User: The target is a bacterial toxin with this sequence: MKSKIIYRFDPEKNTLLINKRGISFEEIISILEATGPIDVISHPNIKKYPKQEMYVIEIDSYIYLVPFVREKNSIFLKTVFPSRKATKKYLSEVIKYV
The starting minibinder is: MSSRRLSPRRIRRWLAYREVKRAAAREFRRLWPGLRREFAARARALGLSEEEVAAEGLILFQALFFPYLAEVWKAYEARQ

Here is the predicted structure of the unmutated complex.
Amino acid sequence: MKSKIIYRFDPEKNTLLINKRGISFEEIISILEATGPIDVISHPNIKKYPKQEMYVIEIDSYIYLVPFVREKNSIFLKTVFPSRKATKKYLSEVIKYV
Amino acid sequence: MSSRRLSPRRIRRWLAYREVKRAAAREFRRLWPGLRREFAARARALGLSEEEVAAEGLILFQALFFPYLAEVWKAYEARQ
Repeated sequence: MKSKIIYRFDPEKNTLLINKRGISFEEIISILEATGPIDVISHPNIKKYPKQEMYVIEIDSYIYLVPFVREKNSIFLKTVFPSRKATKKYLSEVIKYV
Repeated sequence: MSSRRLSPRRIRRWLAYREVKRAAAREFRRLWPGLRREFAARARALGLSEEEVAAEGLILFQALFFPYLAEVWKAYEARQ
């Protein structure tokens, strides 16, 4: 039996994201569990965040990056931010089908 | 950036999720006004300001809709 990935997050950060961007970690988790991320990439600032990875996900025709850290039995989602560069890179492939 | 590319199968699945989510949101929003009204009445009775009621309502929407969407998606997948 395969174990399911457990996602965790800070509820106060979630409240801030909902108020600031209209995006919740609940929505991000629904995407990760349903389709998986489009990609997993290293944080571009490897000197400040040398082992941090980010999920690449799409919400409403825009790409968001979701920094996370792996815990013992779970993945901790740190934040969510939009990326114009990643939107140009990743949605060019998807736009062909819309 | 990563060299991983979306396969046509993954793109189709991702597009299906978008369509399922859109339809689920449309249906959930028929129920949501009644739920929001009941929540707001209780929140005001507890002394929350209108700004706080609105903010807590957004949080409640996220907490109710996405579990609903997960069930809708599971049913969609079972049919594929």
Where do they meet?

Expert: The binder's first helix lies against target residues E27 to I38, E58, V94 and Y97. Its second reaches target T15, I18 and S24 to A34. All structures and binding changes here are computed predictions, not observations.

User: Does the S2R, I11W mutant bind less well than its parent, the starting design?

Expert: Yes, it is predicted to bind far less well, with no reliable pose. Binder S2, in the opening loop, only grazes the target, while first-helix I11 rests on target Y97. Tryptophan may crowd that spot, though either change could be responsible.

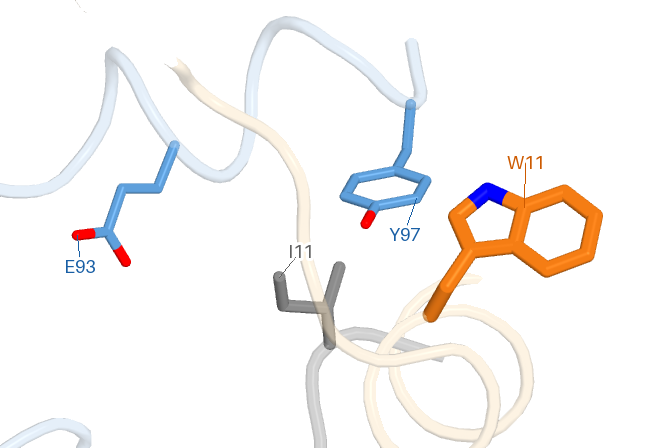
I11W near target E93 and Y97, overlaid on the parent's pose, with the old side chain gray, the new orange and target residues blue. The close-ups each come from a single predicted structure, whose polar contacts are dashed; the text goes by what most predictions agree on, which may be fewer bonds.

User: Suppose L15V and K21Q are present. Is it a poorer binder?

Expert: Yes, a much poorer one in the model. On the first helix, V15 still meets target Y97, but neutral Q21 gives up lysine's salt bridge to target E27. Binder W14 also loses its hydrogen bond to target E58. The missing charge pair is a plausible cause.

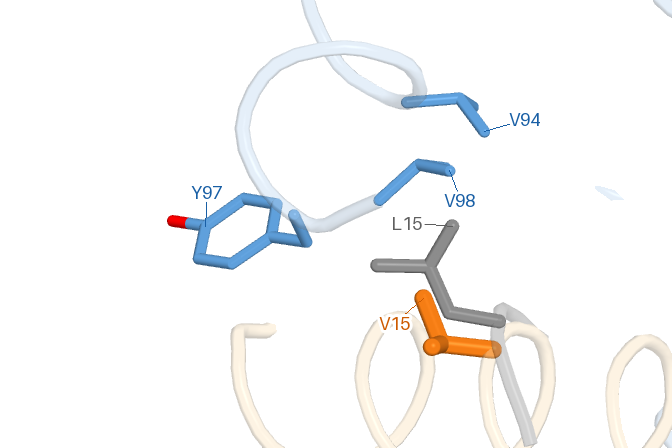
L15V near target V94, Y97 and V98.

User: Do R18F and Q62D undermine what the parent does well?

Expert: Yes, severely: no dependable complex is predicted. Binder R18 has little contact, but second-helix Q62 lies against target I18 and hydrogen-bonds to target S24. Aspartate is shorter and may be repelled by target E26 and E27.

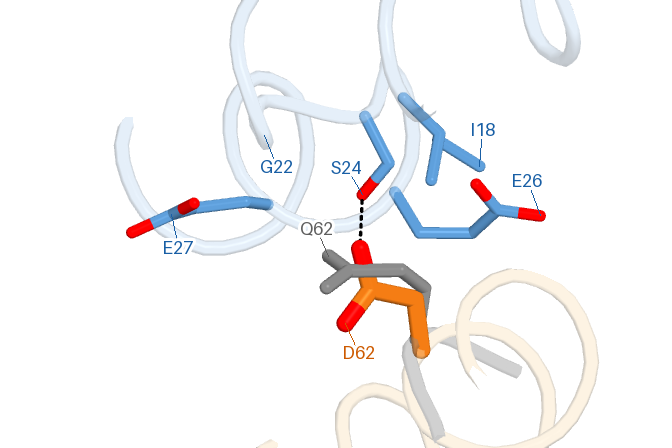
Q62D near target I18, S24, E26 and E27.

User: How do Y17E and K21R affect binding strength?

Expert: Predicted strength drops sharply, and the pose becomes uncertain. Binder Y17 hydrogen-bonds to target S30 and covers target I31, A34 and T35. Glutamate puts charge on that largely nonpolar patch, a likelier culprit than arginine, which keeps the positive charge facing target E27.

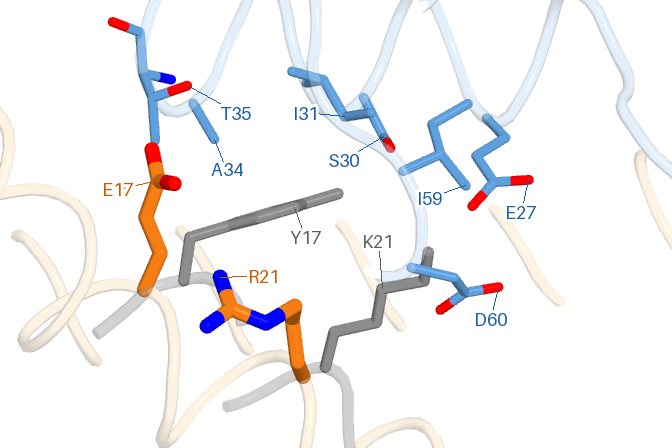
Y17E and K21R overlaid on the parent's pose, near target E27, S30, I31 and A34.

User: Does the A55R, L58R mutant bind less well?

Expert: No, it is predicted to bind better, and becomes the parent. These second-helix positions previously had little or no contact. Now R55 leans on target N19 and R58 hydrogen-bonds to it, suggesting that long polar side chains suit this amide.

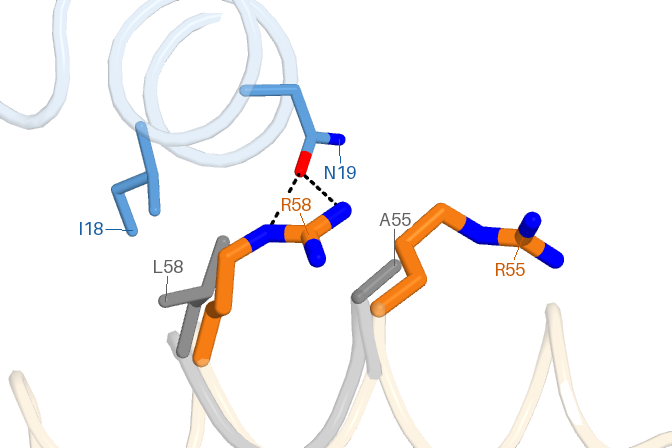
A55R and L58R near target I18 and N19.

User: With R5A and R18Y, is it a poorer binder?

Expert: No, it is expected to be about as good, so the parent stays. Loop position 5 only brushes the target either way. Binder Y18 gains hydrogen bonds to target E58 and the D60 backbone, but binder W14 loses its own to E58, perhaps cancelling the gain.

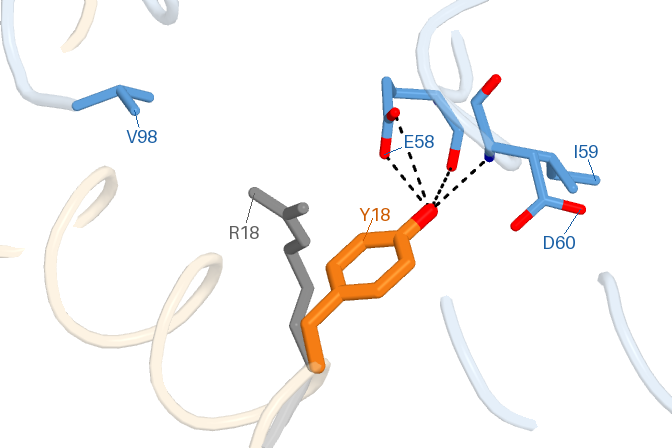
R18Y near target E58, I59 and D60.

User: Do R10K and W14M undermine the parent?

Expert: No, they improve predicted binding and are carried forward. On the first helix, K10 keeps arginine's hydrogen bond to the target P37 backbone, but not to T35. M14 trades tryptophan's contacts with target E58, V94 and V98 for T35 and I38. Flexible methionine may fit better there, though neither change is tested alone.

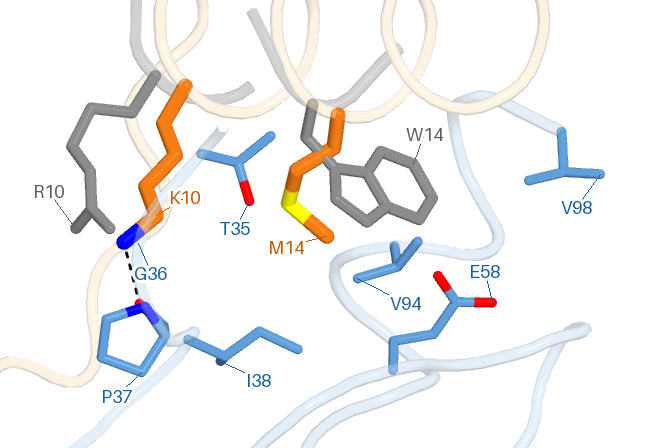
R10K and W14M near target T35, P37, I38 and E58.

User: What is the impact of Q62H and A70N?

Expert: Predicted binding is essentially unaffected, and neither is kept. Binder H62 preserves glutamine's contacts and adds target I23. Further along the second helix, N70 hydrogen-bonds to target S30, where alanine had no lasting contact. Extra contacts need not mean improvement.

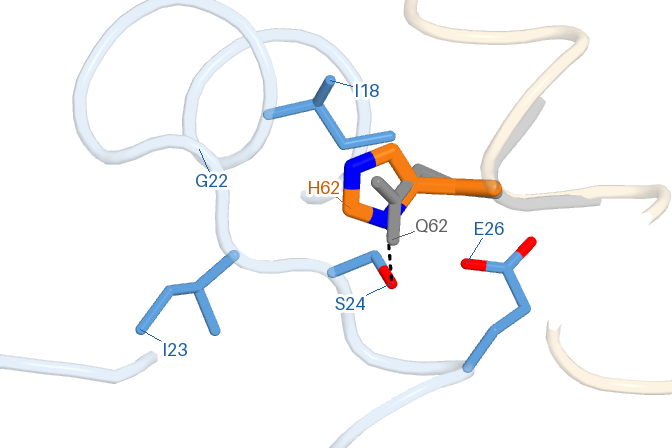
Q62H near target I18, I23 and S24.

User: Does the E51R, Q62H, A75E mutant bind less well?

Expert: No, about as well in the model, leaving the parent in place. Second-helix positions 51 and 75 stay clear of the target. Binder H62 again hydrogen-bonds to target S24, so histidine seems a fair substitute for glutamine.

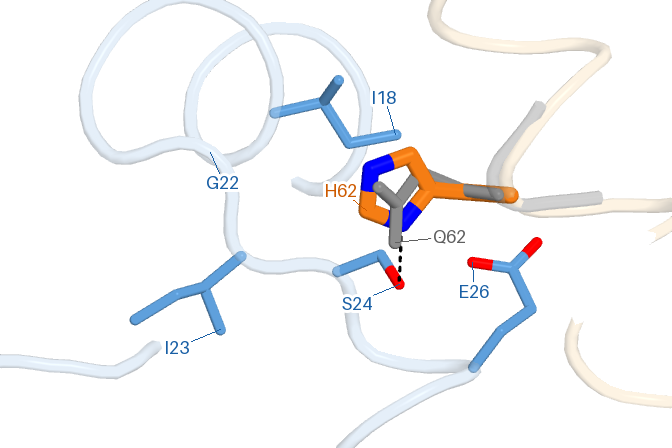
Q62H near target I18, S24 and E26.

User: Suppose it carries S7T and V72R. Is it poorer?

Expert: No, its predicted binding is about level, and the parent stands. Neither loop position 7 nor second-helix position 72 engages the target steadily, before or after, which probably explains it.

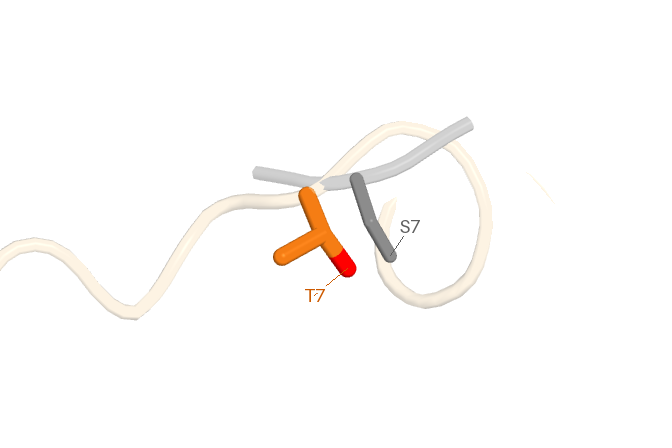
S7T, with no target residue close enough to draw.

User: Do M1I and I11V undermine the parent?

Expert: No, the mutant is predicted to keep pace, without replacing it. The binder's first residue makes no lasting contact, and V11 still rests on target Y97, so a smaller branched side chain appears sufficient. Binder R5 also pairs with target E93, without evident benefit.

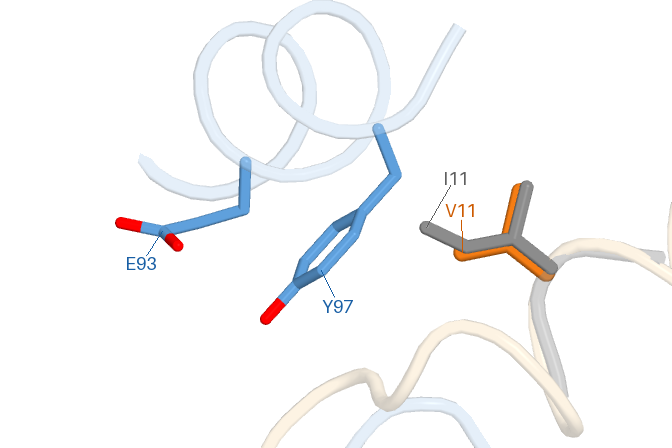
I11V near target E93 and Y97.

User: What do S2M and Y17L do to binding strength?

Expert: It falls steeply in the prediction, with no trustworthy pose. Binder S2 has no steady contact, which points toward Y17. Leucine is nonpolar but lacks tyrosine's broad ring and the hydroxyl that can bond to target S30.

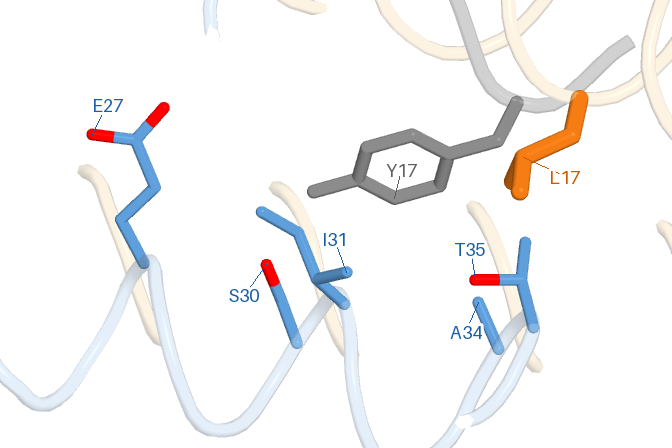
Y17L overlaid on the parent's pose, near target S30, I31, A34 and T35.

User: Does the R4H, I11L, K21W mutant bind less well?

Expert: Yes, far less well by prediction, and its placement is unreliable. Replacing loop residue R4 should ease repulsion from target K89, but leucine reshapes the contact with target Y97, and tryptophan cannot form a salt bridge with target E27. That last loss is a likely suspect.

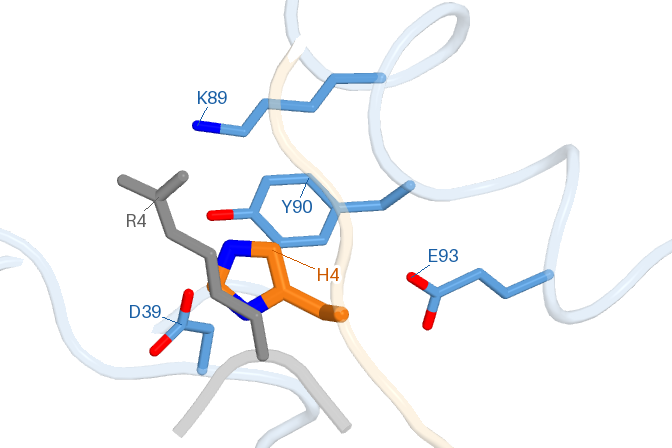
R4H overlaid on the parent's pose, near target D39, K89 and E93.

User: With Q62Y and W73F, is it a poorer binder?

Expert: Yes, it is predicted to be poorer. Binder Y62 hydrogen-bonds to the target G22 backbone instead of S24, and binder R55 leaves target N19. Second-helix F73 still meets target A34, with a smaller ring. Either change could contribute.

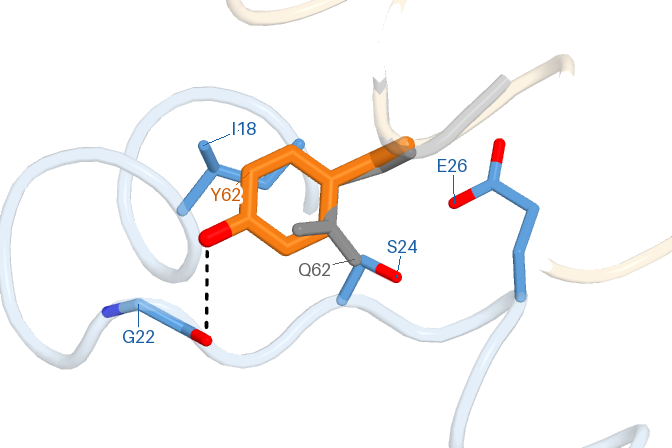
Q62Y near target I18, G22 and S24.

User: Do R55F and F66M undermine the parent?

Expert: Yes, they greatly weaken modelled binding. Binder F55 keeps target N19 and adds T15, while second-helix M66 lies on target E26 and E27 as phenylalanine does. Binder Y17 loses some packing against target S30, but the contacts hardly explain so large a drop.

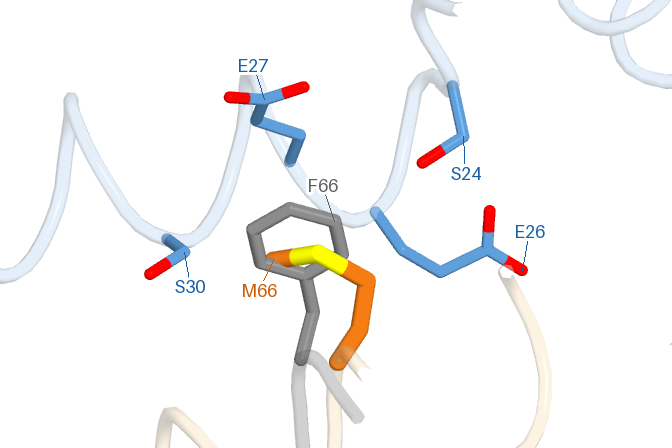
F66M near target S24, E26, E27 and S30.

User: How do I59V, A70N and K74R affect binding strength?

Expert: Predicted strength increases, and all three second-helix changes are kept. V59 retains target T15 and I18, N70 hydrogen-bonds to target S30, and R74 approaches the like-charged target K4. Binder R5 also settles against target D39. A70N brings no gain alongside Q62H, so the source of the improvement is unclear.

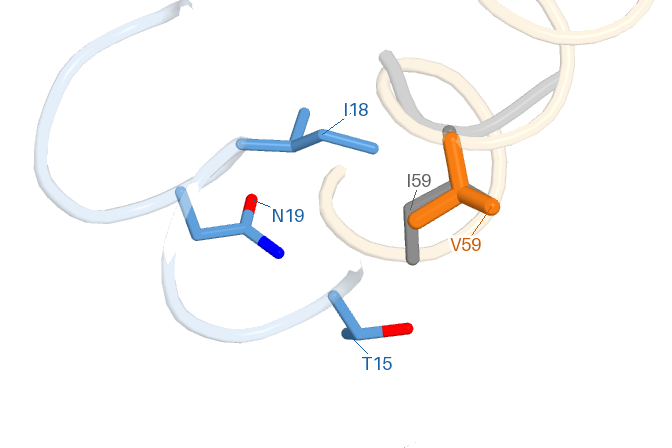
I59V near target T15, I18 and N19.

User: Which design is best overall?

Expert: This last mutant, predicted to bind far better than the start, with a confidently modelled interface. It carries R10K, W14M, A55R, L58R, I59V, A70N and K74R.
Its sequence is: MSSRRLSPRKIRRMLAYREVKRAAAREFRRLWPGLRREFAARARALGLSEEEVAREGRVLFQALFFPYLNEVWRAYEARQ

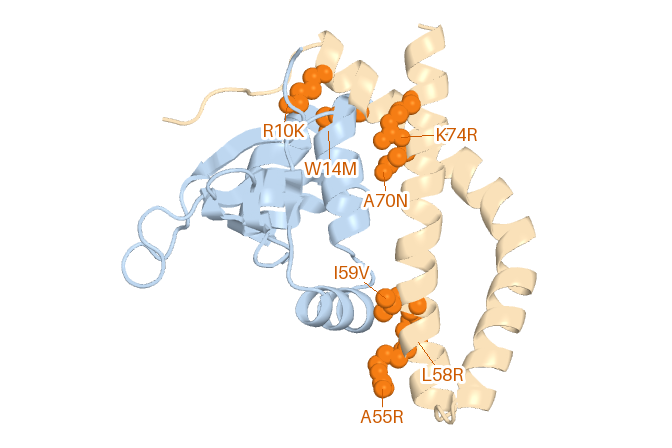
The final complex, with the target pale blue, the binder pale orange and side chains that differ from the start as orange spheres.

User: What does this target want from a binder?

Expert: Every mutant combines changes, so these preferences are inferred. On the binder's first helix, the predictions favor tyrosine at 17 for target S30 to T35, lysine at 21 for target E27, and isoleucine or valine at 11 for target Y97. Lysine at 10 with methionine at 14 suits target T35 to I38.

On the second helix, they favor arginines at 55 and 58 around target N19, a branched nonpolar residue at 59 for target T15 and I18, and glutamine or histidine at 62 for target S24. Binder F66 and W73 are safest retained, while positions 1, 7, 51, 72 and 75 look tolerant.

The predictions argue against replacing binder Y17 or K21, putting tryptophan at 11, or placing aspartate or tyrosine at 62.